# Mutating a minibinder against Treponema pallidum TPASS_0913

Target, the UPF0102 protein TPASS_0913 from Treponema pallidum subsp. pallidum: MPKHNKLLGAFGEAYAARWLATRGYIIITRNWRRATGEIDIIAQQDDTIVFVEVKTLRCTSYADLAIIVGKRKQKRICETAKHFLASAREYNHMCARFDVIVLRSDPFRRQDVDIVHLPHAFEDLV

Starting binder, a 66-residue miniprotein: PVREFTDLDEAVAAGRRVFERRSGEPAASLVLLDVARDERGRIEGVAFVDSRTERLIVFDAEDLSQ

Modelled complex:
């Protein structure tokens, strides 16, 4: 019956994008897709292009935040990011960064959602 | 029984009332973020951002009916 976790998935990217925008990020695009994968949010902070993966967790724990985005997913995100930079010449001179935003619902405060921003969550091992 | 909303203004008003009742805080700080609808156009949920706390507030259809 509780639909908050389903709805959190549906609303989570919009919330994360707004949260970044209020902190001075420029939102370039969302849900950018290629055969290699999808990037949830592409944003810019100063001279850095930031590729953001948004994850929704059902519990209040931060356990295993380092593995929230597995190595296979990290590789797909990095490959997809290279396609973005190759296709968008105005940004290819900038440094790139990969962030994770985690959204957690609190089962005791079902309408409230906690947000954690993990900058530099992973790197492309070039 | 769960009230069916199709009108956005009514759902937003319901969400603001539920927020005030549960939190004791005025709903004036809530900014509408998004709405989710099913295939028939009925509102399944409403999302707000509380400008005071920057937190996401989500109400499903059951919440909105309370």
């Amino acid at each position: 019956m509780p639909k908050h976790n389903k709805l959190l998935g549906a609303f989570g990217e919009a919330y994360a994008a707004r949260w970044l925008a209020t902190r001075g990020y420029i939102i370039i695009t969302r849900n950018w897709r290629r055969a290699t994968g999808e990037i949830d949010i592409i944003a810019q902070q100063d001279d850095t292009i930031v590729f953001v993966e948004v994850k929704t967790l059902r519990c209040t724990s931060y356990a295993d935040l380092a593995i929230i985005v597995g190595k296979r997913k990290q590789k797909r995100i990095c490959e997809t990011a290279k396609h973005f930079l190759a296709s968008a010449r105005e940004y290819n001179h900038m440094c790139a960064r990969f962030d994770v935003i985690v959204l957690r619902s609190d089962p005791f405060r079902r309408q409230d959602v906690d947000i954690v921003h993990l900058p530099h969550a992973f790197e492309d091992l070039v | 029984p769960v009230r069916e909303f199709t009108d956005l203004d009514e759902a937003v008003a319901a969400g603001r009332r539920v927020f005030e009742r549960r939190s004791g805080e005025p709903a004036a700080s809530l900014v509408l973020l998004d709405v989710a609808r099913d295939e028939r156009g009925r509102i399944e949920g409403v999302a707000f951002v509380d400008s005071r706390t920057e937190r996401l507030i989500v109400f499903d259809a059951e919440d909105l009916s309370q």

The site on the target combines a helical face, bearing Leu7, Phe11, Ala14, Tyr15 and Arg18, with a loop and strand running from Arg109 to Asp114. The binder lays its three-stranded sheet against the helix, and its third strand forms backbone hydrogen bonds with target Gln111 and Val113.

All structures and effects described here are model predictions, and none has been checked by experiment. Each candidate is made from and compared with the reference, the best design up to that point.

## The sheet and its flanking helices

The first candidate is Leu56Tyr. Leu56, on the binder's third strand, packs against target Tyr15 and Val113 and pairs with the Val113 backbone. The mutation is predicted to destabilize the complex severely. No reliable binding pose emerges, perhaps because a long, polar-tipped ring fits poorly where leucine sits.

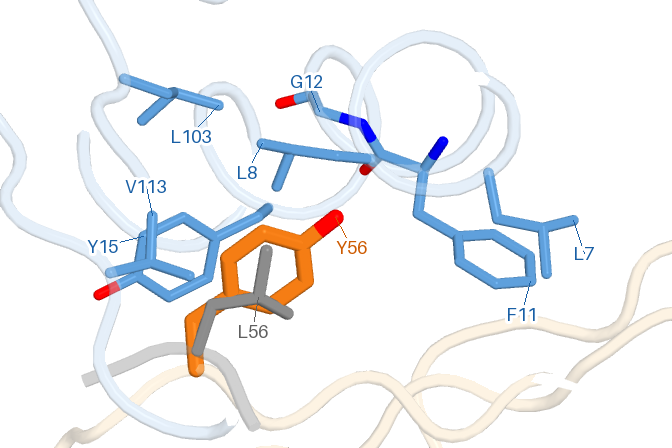
Leu56Tyr near target Phe11, Tyr15 and Val113, with the old side chain in gray, the new one in orange and target residues in blue. Only one of the repeated predictions is pictured each time, with dashes for its possible hydrogen bonds; some don't hold up in repeat predictions, and the text doesn't count them.

Ala36Tyr/Glu62Lys changes a first-strand alanine that rests on target Phe11 and a second-helix glutamate that grazes target Met1. Computed binding goes down. Tyr36 reaches target Lys6, Leu7 and Ala10 as well as Phe11, while Lys62 finds no lasting partner. The wider contact brings no net benefit, and either mutation could be responsible.

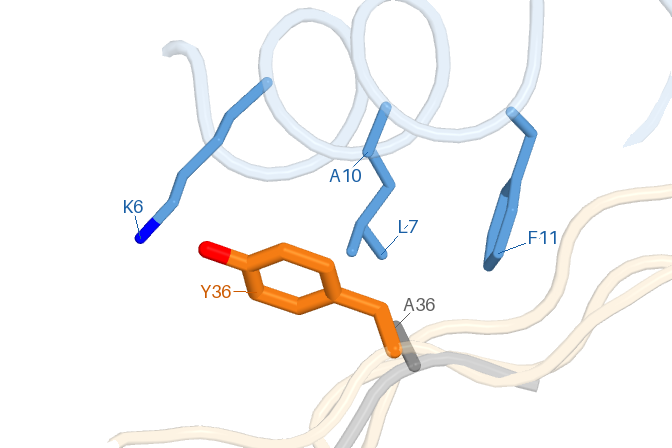
Ala36Tyr with target Lys6, Leu7, Ala10 and Phe11.

In Arg22Leu/Asp34Ile, the binder gives up a first-helix arginine close to the like charge of target Arg110, and a first-strand aspartate lying against target Phe11. The result is a large predicted loss. The model cannot place this candidate with confidence, so although both mutations look chemically reasonable, there are no contacts to explain the outcome.

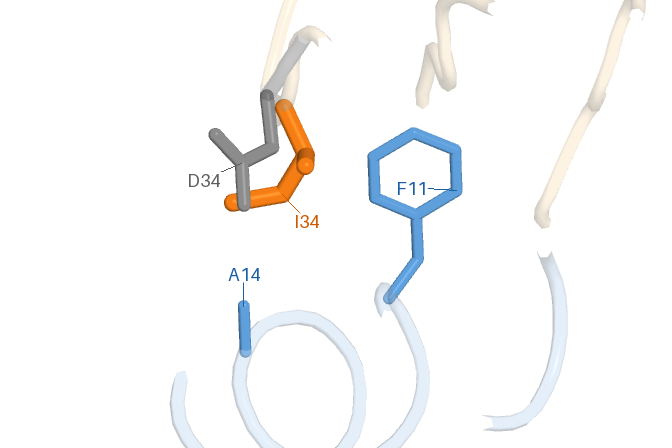
Asp34Ile, laid onto the reference pose, with target Phe11 and Ala14.

Ser23Trp/Leu33Phe/Val35His comes next. Binder Ser23, in the first helix, has no persistent target contact. On the first strand, Leu33 packs against target Ala14, Tyr15 and Arg18, and Val35 just brushes Phe11. Predicted binding is stronger, and this candidate becomes the reference.

Trp23 now lies against target Arg109 and Gln111, Phe33 keeps the leucine's partners, and His35 remains peripheral. Binder Leu56 also picks up target Phe11, and binder Arg22 is no longer close to target Arg110. The larger aromatic surfaces plausibly improve packing, though this candidate cannot apportion the credit.

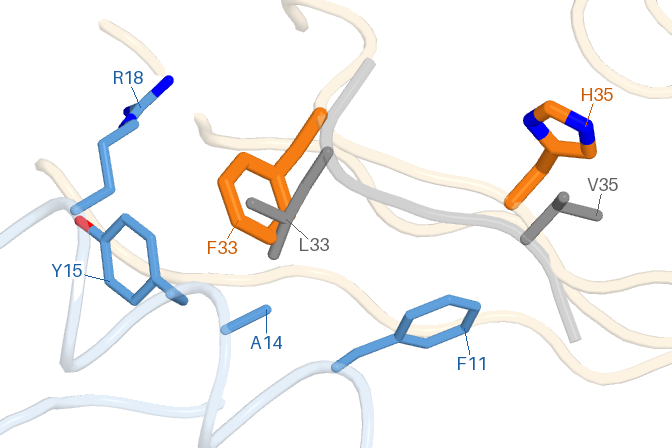
Leu33Phe and Val35His with target Phe11, Ala14, Tyr15 and Arg18.

Val58Ser/Glu62Met alters the binder's third strand and second helix. Val58 packs on target His4 and Phe11 and pairs with the Gln111 backbone, while Glu62 has only its glancing contact with target Met1. The predicted effect is strongly negative, with no dependable pose. Serine offers less nonpolar surface and favors strands less than valine, which may matter, but Met62 could contribute too.

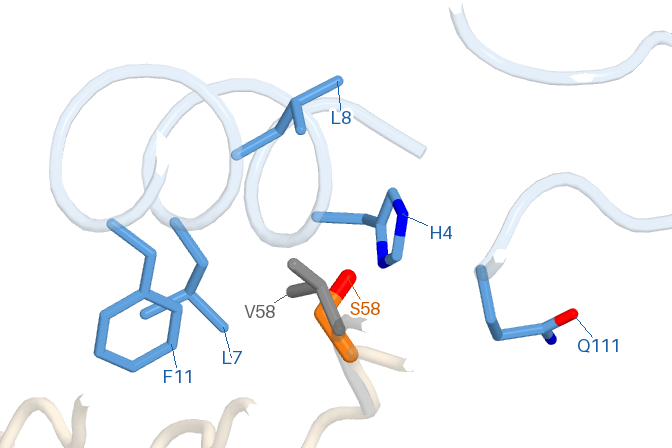
Val58Ser, laid onto the reference pose, with target His4, Phe11 and Gln111.

## Positions behind the contact surface

Pro26Ser/Asp50Asn changes a binder loop residue and a second-strand residue, neither in steady contact with the target. The pair is predicted to stabilize the complex and is carried forward. The new residues also stay off the target, but binder Arg22 gains a backbone hydrogen bond with target Arg109, and Trp23 packs on target Asp112. Binder Ile57 loses contact with target Gln111. The benefit seems indirect, possibly a repositioning of the first helix.

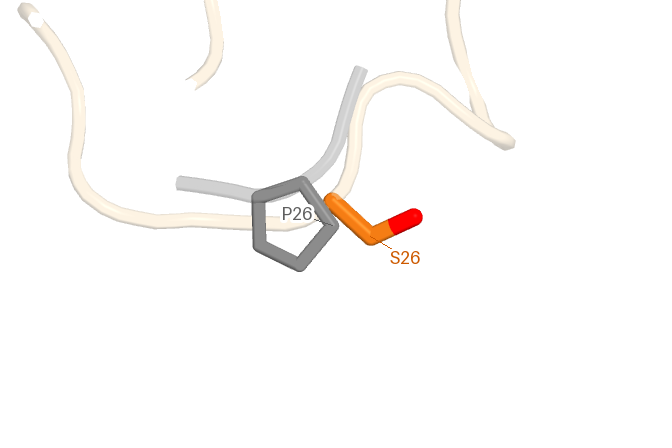
Pro26Ser, with no target residue near enough to be drawn.

Val12Ala shortens a side chain in the binder's first helix that has no regular target contact. Computed binding goes up, making this the new reference. Ala12 does not engage the target either, yet binder Trp23 adds a hydrogen bond to target Asp112. A smaller side chain may let the helix settle differently.

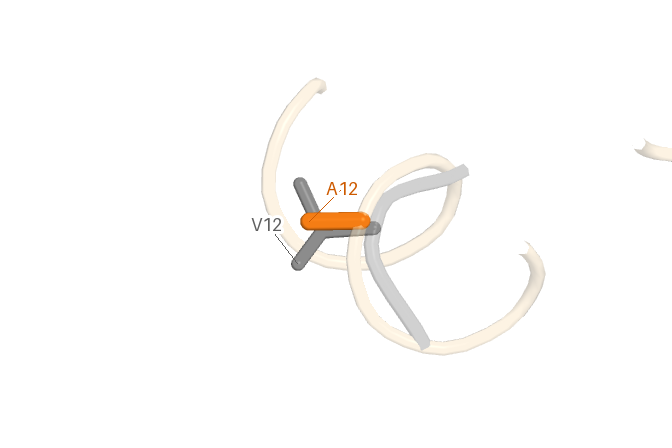
Val12Ala, with no target residue within drawing distance.

## The surface over Phe11 and Tyr15

Phe33Leu restores the binder's original leucine where the ring packs on target Ala14, Tyr15 and Arg18. Predicted binding is weaker. Leu33 holds only Tyr15, and binder Leu56 trades target Phe11 for Val113. This reversal isolates position 33 and suggests that the broader ring covers the helical face better.

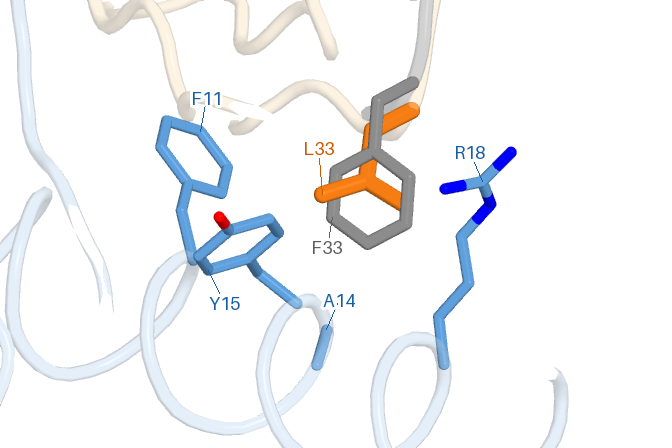
Phe33Leu with target Phe11, Ala14, Tyr15 and Arg18.

Glu44Lys reverses a charge on the binder's second strand, where the glutamate lightly touches target Leu7. Computed binding drops sharply. Lysine makes the same faint contact, but binder Arg22 and Trp23 lose their hydrogen bonds to target Arg109 and Asp112. Local contacts do not explain this, though added positive charge may be unwelcome near the target's lysine-bearing N-terminal end.

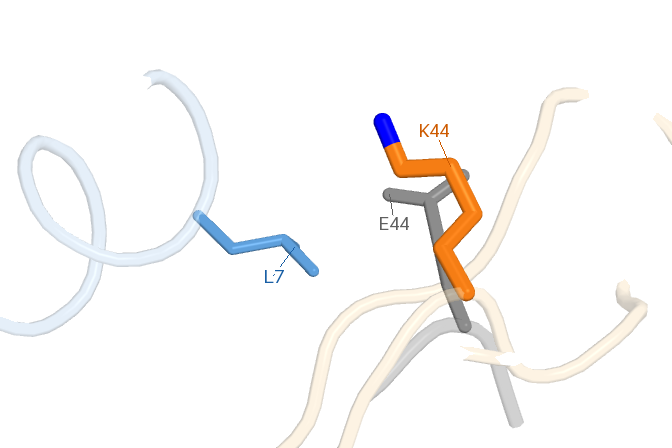
Glu44Lys beside target Leu7.

The next candidate is Leu56Val/Glu62Ser. In the reference, binder Leu56 packs on target Phe11 and Tyr15 and pairs with the Val113 backbone, and Glu62 still skims target Met1. The predicted loss is large, and the binder has no well-defined placement. Valine may be too short to fill the leucine's space, although its effect cannot be separated from that of Ser62.

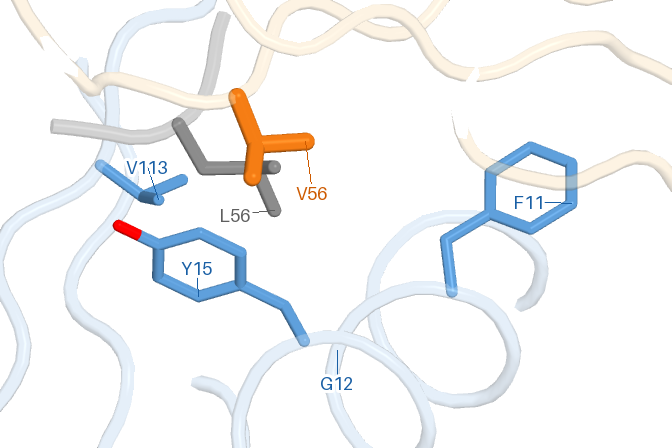
Leu56Val with target Phe11, Gly12, Tyr15 and Val113.

Leu56Phe/Glu62Phe puts aromatic rings at the same two binder positions, replacing the leucine against target Phe11 and Tyr15 and the glutamate near Met1. Predicted binding is much weaker. Phe56 keeps the backbone pairing and adds packing on target Leu8 and Val113, while Phe62 grazes target Arg110. However, binder Trp23 loses its hydrogen bond to target Asp112, and Arg55 leaves target Val113.

The tyrosine, valine and phenylalanine results together suggest that position 56 needs leucine's particular shape. Only tyrosine is tested alone, and every candidate that changes Glu62 also has a predicted loss.

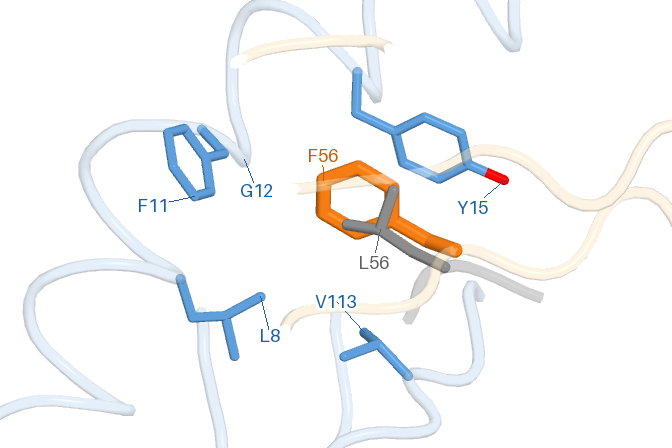
Leu56Phe with target Leu8, Phe11, Tyr15 and Val113.

Asp34Phe replaces the binder aspartate that lies against target Phe11. It is predicted to destabilize the complex greatly. Phe34 touches the same residue and gains no others, so the contacts leave the result unexplained. Along with the earlier isoleucine candidate, it suggests that this position favors a small polar or acidic group, despite its aromatic neighbor.

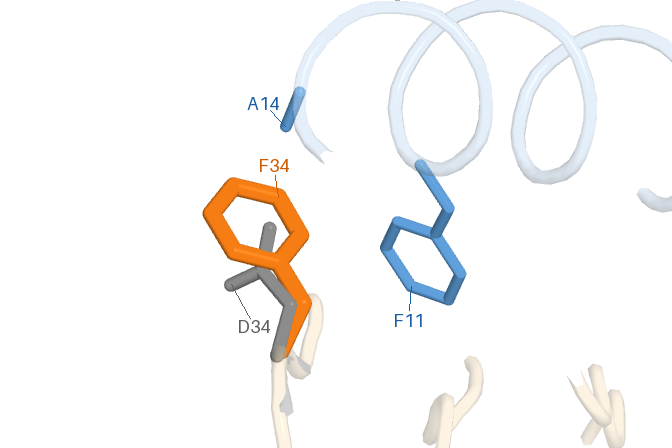
Asp34Phe with target Phe11 and Ala14.

His35Lys/Asn50Asp changes a binder histidine that scarcely meets target Phe11 and restores the aspartate at position 50, where asparagine has no steady target contact. The predicted effect is negative and large. Direct contacts stay the same, but binder Arg22 loses its bond to target Arg109, and Trp23 lets go of target Asp112. These contacts first appeared after Pro26Ser/Asp50Asn, which hints at a supporting role for Asn50, though Lys35 may be the cause.

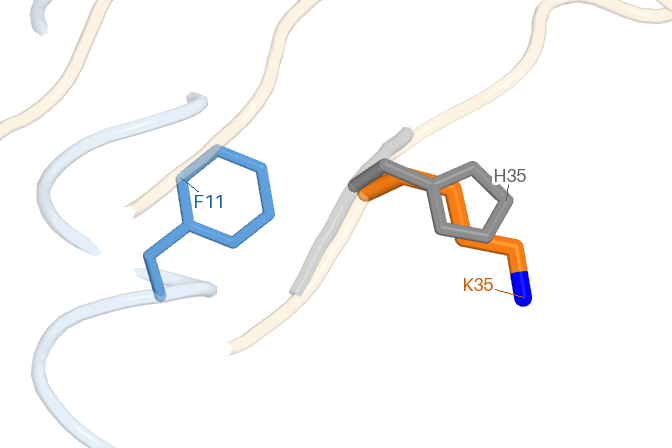
His35Lys beside target Phe11.

## The strand edge at Asp112 and Asp114

Arg55Lys/Ile57Tyr/Asp60Asn runs along the binder's third strand. Arg55 packs along target Asp112, Val113 and Asp114 and forms salt bridges with both aspartates. Ile57 packs on Asp112, and Asp60 forms a salt bridge with target Arg110. Computed binding falls steeply.

Lys55 retains only Asp112, Tyr57 keeps the isoleucine's partner, and neutral Asn60 merely brushes target Lys3, His4 and Leu7. Losing the charge pairs with Asp114 and Arg110 is a likely reason, but the individual effects are unresolved.

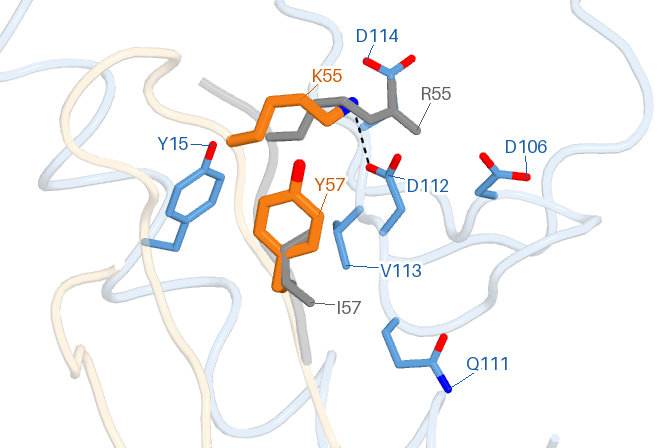
Arg55Lys and Ile57Tyr with target Gln111, Asp112, Val113 and Asp114.

Arg55Tyr changes only the binder arginine that spans target Asp112 and Asp114. This gives a large predicted loss, and no trustworthy pose is found. Tyrosine can donate a hydrogen bond, but it lacks the positive charge that these aspartates probably require.

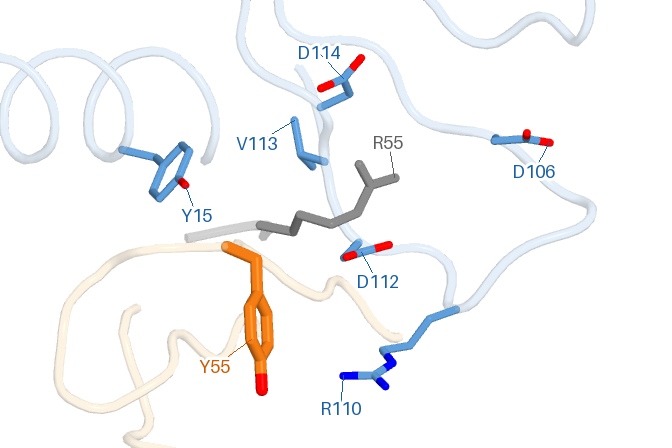
Arg55Tyr with target Asp112, Val113 and Asp114.

Arg55Phe substitutes a nonpolar ring for the same salt-bridging arginine. Predicted binding is far weaker. Phe55 keeps none of the arginine's partners and makes only a backbone hydrogen bond with target Tyr15. Binder Arg22 and Trp23 also lose their hold on target Arg109. All three replacements are consistent with a need for arginine's broad, charged tip, which can engage both aspartates at once.

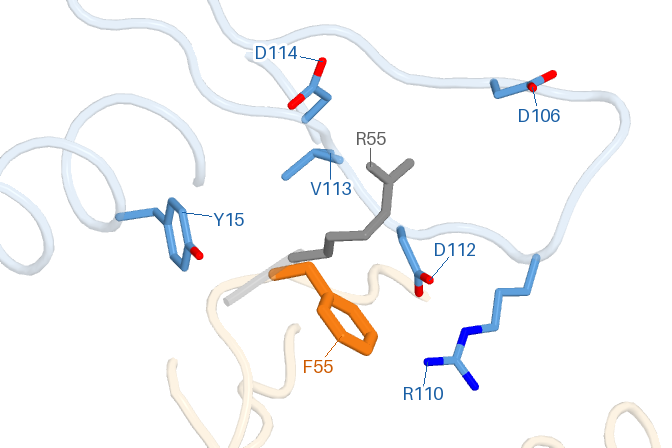
Arg55Phe with target Tyr15, Asp112, Val113 and Asp114.

## What the target wants from a binder

The best design is the reference established by Val12Ala. It carries Val12Ala/Ser23Trp/Pro26Ser/Leu33Phe/Val35His/Asp50Asn, has a confidently modelled interface, and shows a large predicted gain over the starting binder.

Final binder: PVREFTDLDEAAAAGRRVFERRWGESAASLVLFDHARDERGRIEGVAFVNSRTERLIVFDAEDLSQ

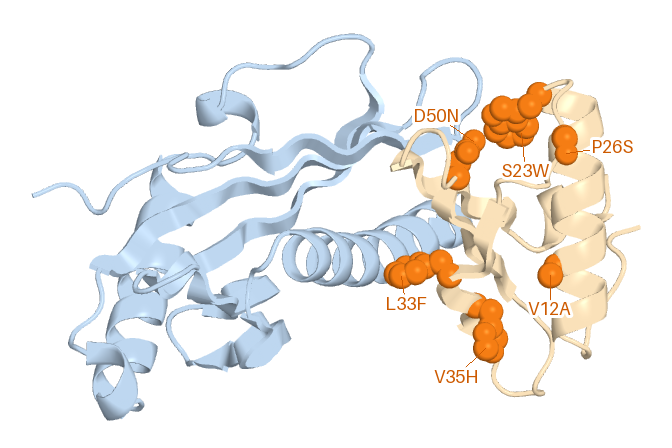
The final complex, with the target in pale blue, the binder in pale orange and side chains that differ from the start as orange spheres.

The predictions favor closely fitted nonpolar side chains over the target's helical face. Binder Phe33 covers target Ala14, Tyr15 and Arg18, Leu56 meets Phe11 and Tyr15, and Ala36, Ala47 and Val58 surround Phe11. Leu56 and Val58 also pair their backbones with target Val113 and Gln111.

Along the target's loop and strand, the predictions favor complementary charge: binder Arg55 for Asp112 and Asp114, and binder Asp60 and Asp63 for Arg110. Binder Trp23 packs against target Arg109 and hydrogen-bonds to Asp112, while binder Arg22 bonds with target Arg109 and Gln111. Alanine at binder position 12, and serine at 26 together with asparagine at 50, appear to help indirectly.

The predictions argue against an aromatic residue at binder position 55, resizing Leu56, shrinking Phe33, making Asp34 hydrophobic or turning Glu44 into lysine. Keeping Glu62 is prudent, although it is never mutated alone. Extra bulk and extra contacts are not enough for a predicted gain at this site.